Mutating an antibody against a DUF4926 domain-containing protein

The target, a DUF4926 domain-containing protein from the PVC group: MLSKIDQLMGTLLETWGQRYQLSHDRVAGLVTFSVPGFSLVASEDGNGSIQIEFEESGQKHRVNCPIEEAPQLIESLLFPVA

The starting antibody Fv, numbered sequentially along each chain: VH: QVQLVQSGAEVKKPGSSVKVSCKASGGSFTFSIHSWVRQAPGQGLEWMGSILLRINRRNYAQKFQGRVTITADESTSTAYMELSSLRSEDTAVYYCARNYLRYLDHWGQGTLVTVSS VL: DIQMTQSPSSVSASVGDRVTITCRASQGVGNDFNWYQQKPGKAPKLLIYAASKLQSGVPSRFSGSGSGTDFTLTISSLQPEDFATYYCQQHYTPPTFGQGTKVEIK

Predicted complex (target, then binder):
């Protein structure tokens, strides 16, 4: 069975053209998504959810969401217009 | 099953405002993007804007900037679109729709707003 | 804004015909491109997403192709229930839709 991080990356990469950079730290279990001027880090939270961490306006943010909602939340953070 | 149920048809005078509601059931309200798309009689589809409540993100099409306000109420799972300074060309069916990534996968039934003197 | 131009504006065809609708974006949109069907008096319904992927519950006679700026929706064997207007849409930037193509059954 694929990890939730593998499922997340598969969903985002398989369906749509990639408009951001991905860096997967398999040892730490983290995936970093980056665009110019912004990045976020996704990981499993141990409760079957995806934890998304990012910094915006100098403040650190943490948002947990079900795996099925994570692709949309990640894309909304990376591409704030639309 | 995701369902979006909109408020009823409205008749408005030029210069007034209208606020259309969209009650969502099924799925995750706060993590979903709710978009508003309108369709004038005999015309195509026009995106107006969207909201993602979980991160308090709102986006508006430039054409409607300054006249449209999109809000949402998590406790009632209801999204709202308010359009002010109405003109006759704002006569249209207004749809709410739910985004998944880069497409609109669920649509409300539409709300006809008629603007006439 | 990215302008989406559909062709033809309308088509009249018989049951069983192959129908092709094209859409051109004013600039490249990759595969951030979708097709919707709208029947009279109803809300639009998603048919094809990511240029070529079929939405769940959509009959296999519908297919999409293309990338970048030129896209095509094909109905391999037109059925009576396919009478509708079809819209293309890009989501590379804030969404914009094509003007629509009305498909009429003879």
């Amino acid at each position: 069975m694929l990890s939730k991080i593998d499922q997340l990356m598969g969903t985002l990469l398989e369906t749509w053209g990639q408009r951001y950079q991905l860096s997967h730290d398999r040892v730490a279990g983290l995936v970093t998504f980056s665009v110019p001027g912004f990045s976020l880090v996704a990981s499993e939270d141990g409760n079957g959810s995806i934890q998304i961490e990012f910094e915006e306006s100098g403040q650190k943010h943490r948002v947990n969401c079900p795996i099925e909602e994570a692709p949309q939340l990640i894309e909304s953070l990376l591409f704030p217009v639309a | 099953q995701v369902q979006l149920v909109q408020s009823g048809a409205e008749v408005k005078k030029p210069g007034s405002s209208v606020k259309v509601s969209c009650k969502a059931s099924g799925g995750s309200f706060t993590f979903s993007i709710h978009s508003w798309v309108r369709q004038a009689p005999g015309q195509g589809l026009e995106w107006m804007g969207s909201i993602l409540l979980r991160i308090n993100r709102r986006n508006y099409a430039q054409k409607f900037q300054g006249r449209v306000t999109i809000t949402a109420d998590e406790s009632t799972s209801t999204a709202y679109m308010e359009l002010s300074s109405l003109r006759s060309e704002d006569t249209a069916v207004y749809y709410c729709a739910r985004n998944y990534l880069r497409y609109l996968d669920h649509w409300g039934q539409g709300t006809l707003v008629t603007v006439s003197s | 804004d990215i302008q989406m131009t559909q062709s033809p504006s309308s088509v009249s065809a018989s049951v069983g015909d192959r129908v092709t609708i094209t859409c051109r974006a004013s600039q490249g949109v990759g595969n951030d491109f979708n097709w919707y069907q709208q029947k009279p008096g109803k809300a639009p319904k998603l048919l094809i997403y990511a240029a070529s992927k079929l939405q769940s519950g959509v009959p296999s006679r519908f297919s999409g192709s293309g990338s970048g700026t030129d896209f095509t929706l094909t109905i391999s064997s037109l059925q009576p229930e396919d009478f509708a207007t079809y819209y293309c849409q890009q989501h590379y930037t804030p969404p914009t839709f094509g003007q629509g193509t009305k498909v009429e059954i003879k």

All structures and binding effects here are computed rather than measured, and the predictions may be mistaken.

1. Heavy N99M, L101A and Y103D all fall in CDR-H3. Asn99 grazes target Gln72, Tyr103 rests on target Trp16, and Leu101 nestles among target Trp16, Pro71, Gln72 and Glu75. What is the predicted verdict: tighter, looser or the same? Result: Much looser. No reliable bound arrangement emerges, so there are no new contacts to read. Stripping two large side chains away from target Trp16 is a plausible cause. The starting design remains the baseline.

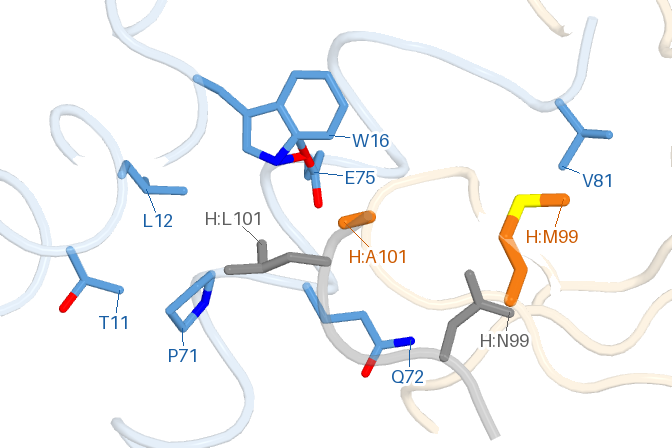
Heavy L101A and N99M near target Trp16, Pro71, Gln72 and Glu75, with old side chains gray, new ones orange and target residues blue. Dashes in these pictures mark polar contacts in a single prediction; a bond that most other predictions lack is treated as absent in the text.

2. This mutant combines heavy N59Y, L101F and Y103H. Asn59, in CDR-H2, hydrogen-bonds to the target's Pro80 backbone and touches Val81, while Leu101 and Tyr103 share target Trp16. Do these mutations hurt predicted binding? Result: No, it is essentially unchanged, and the baseline stays. Phe101 keeps leucine's contacts and adds target Thr15, suggesting that this site accepts another large hydrophobic group. Tyr59 trades the hydrogen bond for contact along target Pro80 to Ala82, and His103 makes no lasting contact. Gains and losses may cancel.

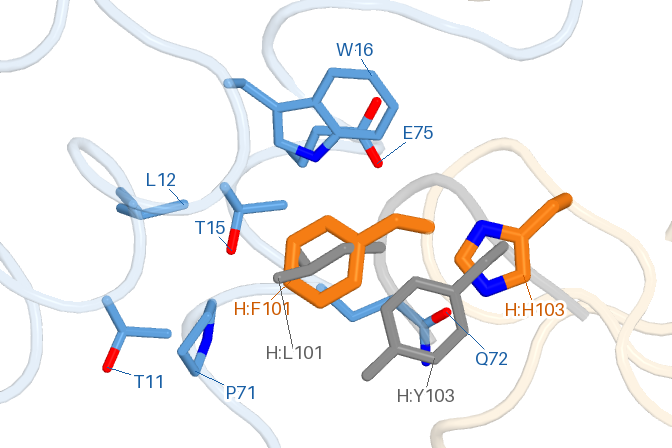
Heavy L101F and Y103H beside target Thr15, Trp16, Pro71, Gln72 and Glu75.

3. Heavy I33Y, I55Y and N99Y introduce three tyrosines. Ile33, in CDR-H1, and more faintly Asn99 meet target Gln72, while Ile55, in CDR-H2, lies against target Leu73 and Leu77. Could this weaken the modelled interaction? Result: Yes, severely. Tyr55 adds target Phe54 and Val63, and Tyr33 moves to target Ser76, Pro80 and Ala82. However, heavy Phe31 loses target Asn64, Pro66 and Glu69. The added bulk may shift the antibody out of its original fit.

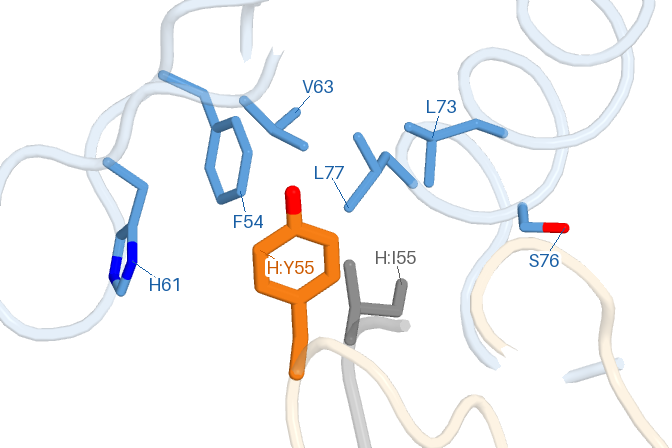
Heavy I55Y with target Phe54, Val63, Leu73 and Leu77.

4. Next come heavy N99K and Y100W with light G30E. Asn99 and Tyr100 only skim the target around Gln72, and Gly30, in CDR-L1, has no lasting contact. Would this mutant be expected to lose grip? Result: No, its predicted grip tightens, and it becomes the baseline. Glu30 forms a salt bridge with target Arg19, which already pairs with light Asp32. Trp100 settles against target Gln72, and Lys99 makes a backbone hydrogen bond to that residue, though light Asn31 loses its hydrogen bonds. Better charge pairing and packing may both contribute.

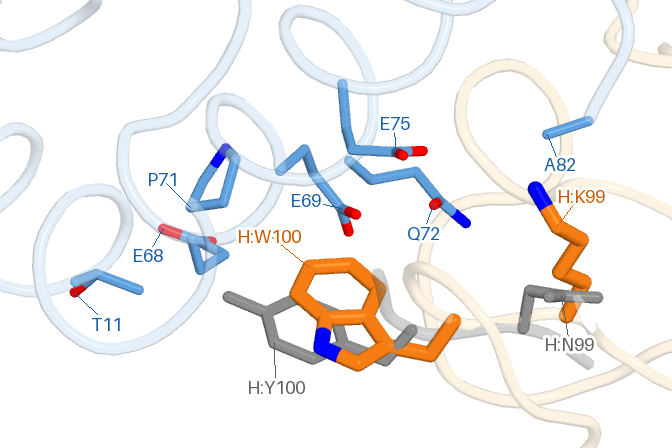
Heavy Y100W and N99K near target Glu68, Pro71, Gln72 and Glu75.

5. Heavy S28N, L52V and R54V alter CDR-H1 and CDR-H2. Ser28 touches target Glu69, Leu52 brushes target Leu73 and Ser76, and Arg54 leans on target Val63. What are they likely to do to predicted binding? Result: Enhance it, so all three join the baseline. The new residues make little or no contact, and heavy Ile55 loses target Leu73, but heavy Phe31 gains target Val63. Smaller neighbours may let that ring seat better, although the contacts do not clearly explain the gain.

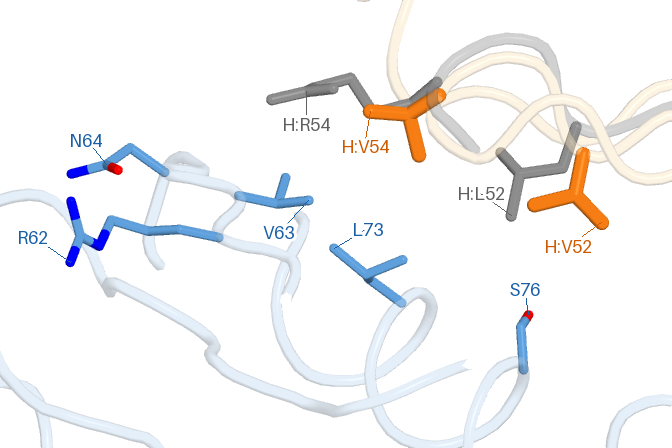
Heavy R54V and L52V near target Val63, Leu73 and Ser76.

6. Heavy K99V is joined by light E30D and D32N. Lys99 has its backbone hydrogen bond to target Gln72, and both light-chain acids form salt bridges with target Arg19. Is predicted binding gained or reduced? Result: Reduced, and the baseline stands. Val99 preserves the backbone bond, but both salt bridges disappear. Asp30 is probably too short to pair well, and neutral Asn32 contacts target Trp16 instead. The lost charge pairing is the likeliest explanation.

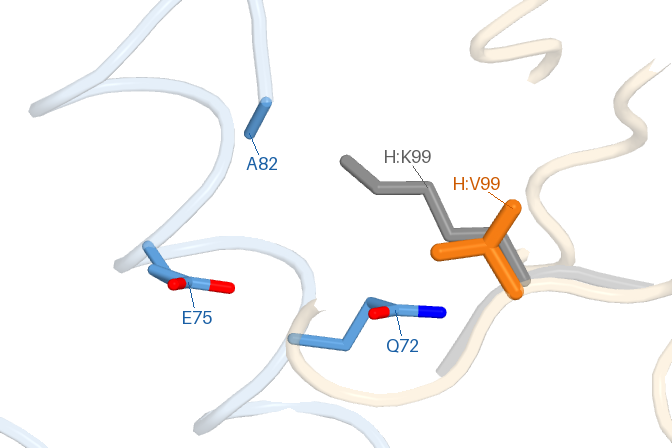
Heavy K99V with target Gln72, Glu75 and Ala82.

7. Light E30Y, D32Y and T93S replace the two acidic partners of target Arg19 and a CDR-L3 threonine that grazes target Val81 and Ala82. Is the modelled binding tighter, looser or the same? Result: Looser. Tyr32 lies against target Trp16 and Arg19, Tyr30 only brushes the arginine, and Ser93 behaves much like threonine. Aromatic rings can stack with arginine, but here they seem a poor exchange for negative charge.

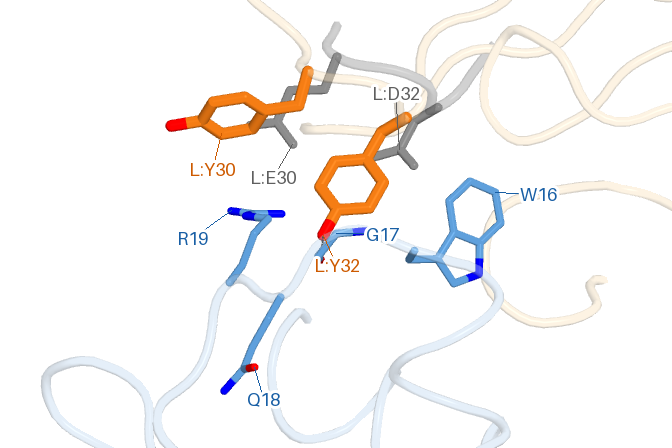
Light D32Y and E30Y beside target Trp16, Gln18 and Arg19.

8. This mutant carries heavy F31W and I33P with light D32W. Phe31 covers target Val63, Cys65, Pro66, Glu69 and Leu73, Ile33 touches target Gln72, and Asp32 pairs with target Arg19. Do the changes hurt predicted binding? Result: Yes, they do. Trp31 and Pro33 retain their predecessors' contacts. Trp32 meets target Trp16 and Arg19 and hydrogen-bonds to the target's Thr15 backbone, but cannot make a salt bridge. That loss may matter, as may the loss of heavy Lys99's backbone bond to target Gln72.

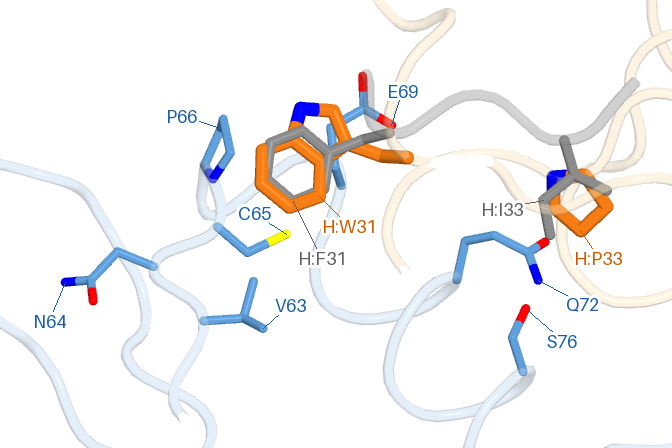
Heavy F31W and I33P near target Val63, Cys65, Pro66, Glu69 and Gln72.

9. Heavy R57L and W100I come with light H91T. Arg57, in CDR-H2, forms a salt bridge with target Glu56, hydrogen-bonds to the target's Ser76 backbone and touches Pro80. Trp100 rests on target Gln72, and His91 skims target Ala82. Could these weaken the predicted interaction? Result: Yes, greatly. Leu57 can make neither polar bond, and all three new residues have only glancing contacts. Heavy Lys99 and Leu101 also lose their backbone bonds to target Gln72, so two anchors appear to loosen together.

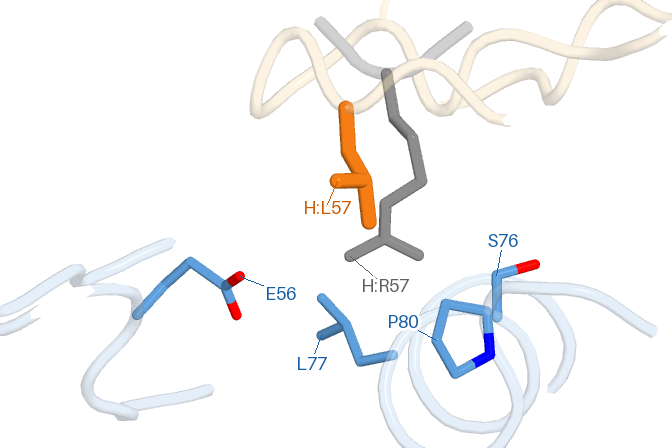
Heavy R57L with target Glu56, Ser76, Leu77 and Pro80.

10. Here the mutations are heavy V54R and L101M with light D32E. Val54 brushes target Val63 and Leu73, Leu101 sits between target Trp16 and the Gln72 helix, and Asp32 pairs with target Arg19. Would the mutant lose grip in the prediction? Result: Yes, its grip loosens. Met101 keeps leucine's contacts and Glu32 keeps the salt bridge. The restored Arg54 presses against target Val63 and Leu73, while heavy Phe31 loses target Val63. This mirrors mutant 5 and suggests that the two compete for space, though the arginine is not tested alone.

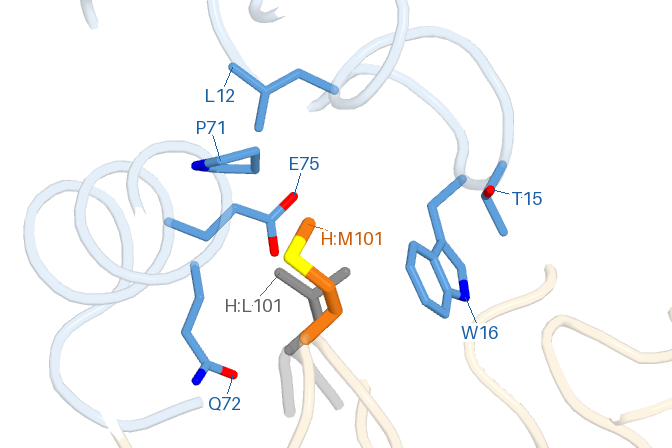
Heavy L101M among target Trp16, Pro71, Gln72 and Glu75.

11. Heavy F31L, R57W and L101D touch every heavy CDR. Phe31 spans the target patch from Val63 to Leu73, Arg57 bonds to target Glu56 and Ser76, and Leu101 adjoins target Trp16 and Glu75. What is the likely effect on computed binding? Result: A sharp decline. The complex cannot be modelled with confidence, so any explanation rests on chemistry. Asp101 would put negative charge in a partly hydrophobic site beside target Glu75, Trp57 cannot form a salt bridge, and Leu31 offers less surface.

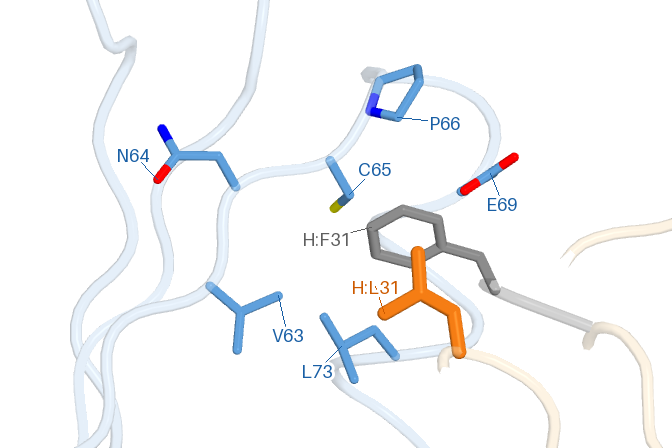
Heavy F31L with target Val63, Cys65, Pro66, Glu69 and Leu73.

12. Heavy I33W and L101A accompany light P94I. Ile33 and Leu101 both contact target Gln72, with Leu101 also reaching target Trp16, Pro71 and Glu75. Pro94, in CDR-L3, touches target Val81. Is binding expected to be gained or reduced? Result: Greatly reduced. Ile94 keeps its contact and Trp33 hydrogen-bonds to target Ser76, but Ala101 hardly reaches the target and no longer bonds to Gln72. As in mutant 1, alanine probably leaves the site underfilled, though the bulky Trp33 may share the blame.

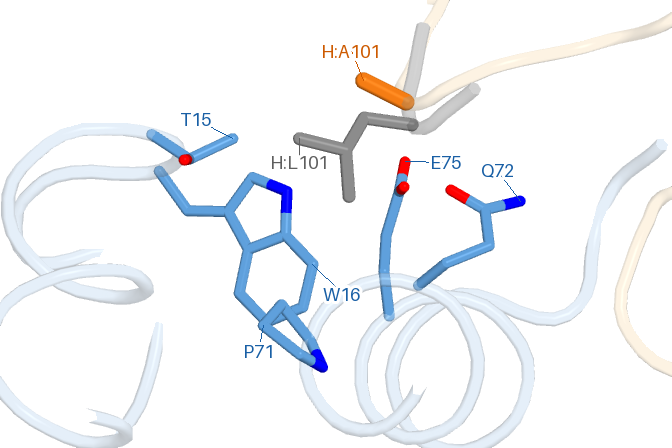
Heavy L101A near target Trp16, Pro71, Gln72 and Glu75.

13. Consider heavy N28F, F31L and N59T. Asn28 skims target Pro66 and Glu69 at the edge of Phe31's patch, and Asn59 hydrogen-bonds to the target's Pro80 backbone. What is the predicted verdict: tighter, looser or the same? Result: Far looser. Phe28 makes firmer contact than asparagine, but Leu31 holds only target Cys65 and Glu69, and Thr59 loses the hydrogen bond. Since mutant 2 loses that bond with no net cost, the missing ring at heavy 31 is the stronger suspect.

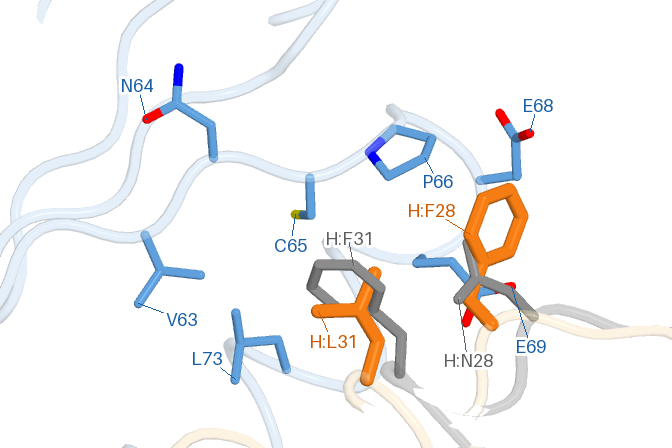
Heavy F31L and N28F beside target Val63, Cys65, Pro66, Glu69 and Leu73.

14. Heavy I33W returns with light E30M and H91Y. Ile33 touches target Gln72, Glu30 pairs with target Arg19, and His91 grazes target Ala82. Does this combination hurt modelled binding? Result: Yes, badly. Trp33 contacts target Ser76 and Ala82 instead, Met30 touches the arginine without a salt bridge, and Tyr91 adds little. Heavy Phe31 loses target Val63 and heavy Leu101 loses target Trp16. As in mutants 3 and 12, a large ring at heavy 33 may displace the surrounding interface.

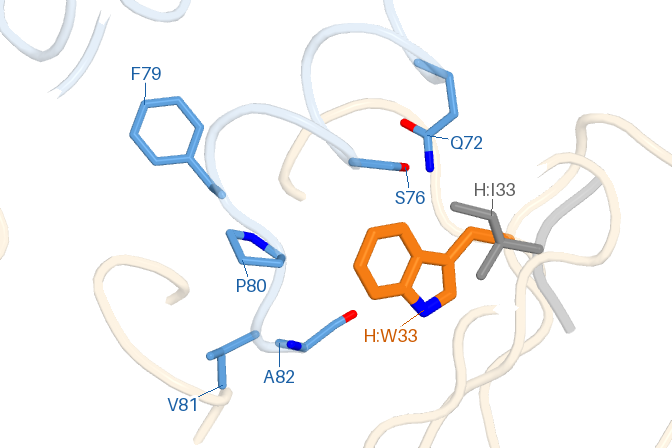
Heavy I33W near target Gln72, Ser76, Pro80 and Ala82.

15. Heavy F31L is now paired with I55N and R57I. Phe31 covers its patch around target Pro66, Ile55 lies against target Leu77, and Arg57 bonds to target Glu56 and Ser76. Could this weaken predicted binding? Result: Yes, by a wide margin. Leu31 gains a backbone bond to target Gln72 but loses target Val63, Cys65 and Pro66. Asn55 leaves target Leu77 and hydrogen-bonds to the Ser76 backbone, while Ile57 retains only target Pro80. The new hydrogen bonds apparently cannot repay the lost hydrophobic contact and salt bridge.

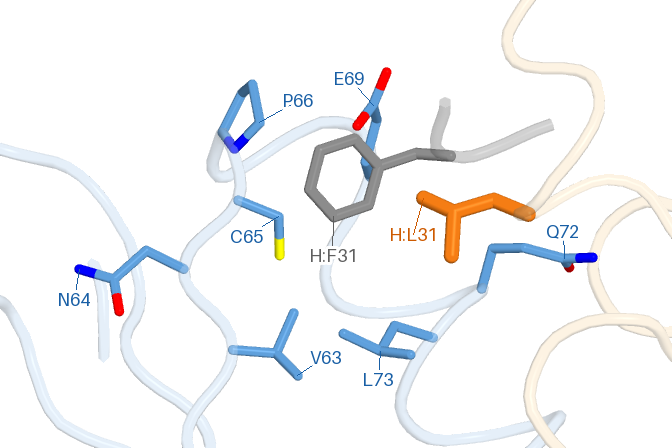
Heavy F31L with target Val63, Cys65, Pro66, Glu69, Gln72 and Leu73.

16. This mutant has heavy N28L and V54M with light D32N. Asn28 skims target Pro66 and Glu69, Val54 brushes target Val63 and Leu73, and Asp32 pairs with target Arg19. Would it be expected to lose grip? Result: Yes, its predicted grip loosens greatly. Leu28 remains peripheral, and Asn32 swaps the salt bridge for a hydrogen bond. Met54 fits more closely against target Val63 and Leu73, but heavy Phe31 again loses target Val63, and heavy Leu101 loses target Trp16. Crowding and lost charge could both contribute.

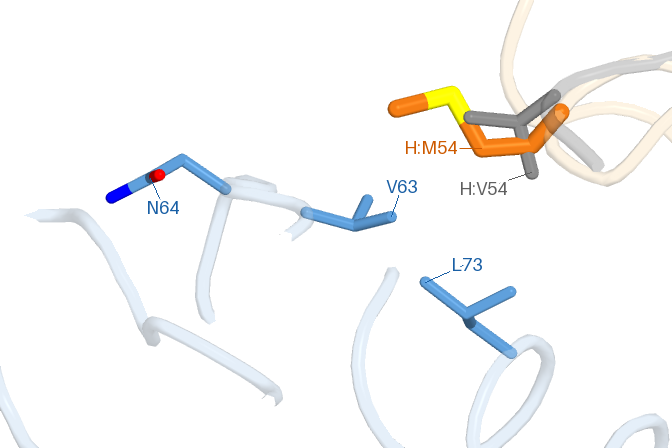
Heavy V54M with target Val63, Asn64 and Leu73.

The best design is mutant 5, which carries heavy S28N, L52V, R54V, N99K and Y100W with light G30E. It is predicted to bind far better than the start, with moderate confidence in the modelled interface.

Its sequence: VH: QVQLVQSGAEVKKPGSSVKVSCKASGGNFTFSIHSWVRQAPGQGLEWMGSIVLVINRRNYAQKFQGRVTITADESTSTAYMELSSLRSEDTAVYYCARKWLRYLDHWGQGTLVTVSS VL: DIQMTQSPSSVSASVGDRVTITCRASQGVENDFNWYQQKPGKAPKLLIYAASKLQSGVPSRFSGSGSGTDFTLTISSLQPEDFATYYCQQHYTPPTFGQGTKVEIK

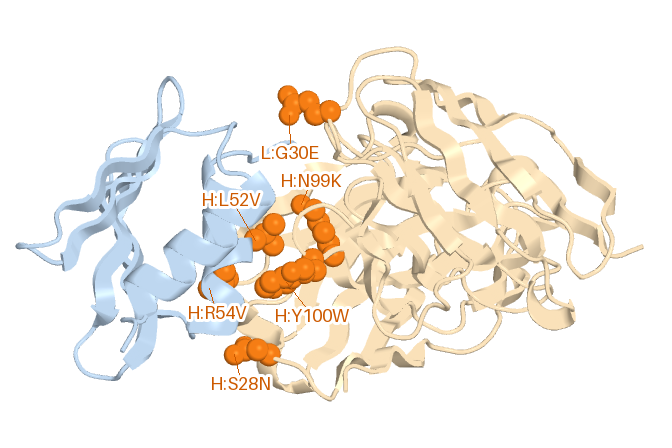
The whole final complex, with the target pale blue, the antibody pale orange and side chains that differ from the start as orange spheres.

What does this target want? Because mutations always come in groups, these preferences are inferences. The predictions favor two hydrophobic anchors: phenylalanine at heavy 31, over the target's Val63 to Leu73 patch, and leucine at heavy 101, between target Trp16 and the Gln72 helix, where phenylalanine also seems tolerated. Heavy Trp100 and Ile33 against target Gln72, and heavy Ile55 against target Leu77, support them.

Around these anchors, the predictions favor complementary charges: light Glu30 and Asp32 for target Arg19, heavy Arg57 for target Glu56, and heavy Arg102 for target Glu75. They disfavor removing the tested salt bridges, leucine at heavy 31, alanine or aspartate at heavy 101, large rings at heavy 33, and long side chains at heavy 54, where a compact valine appears to leave room for heavy Phe31.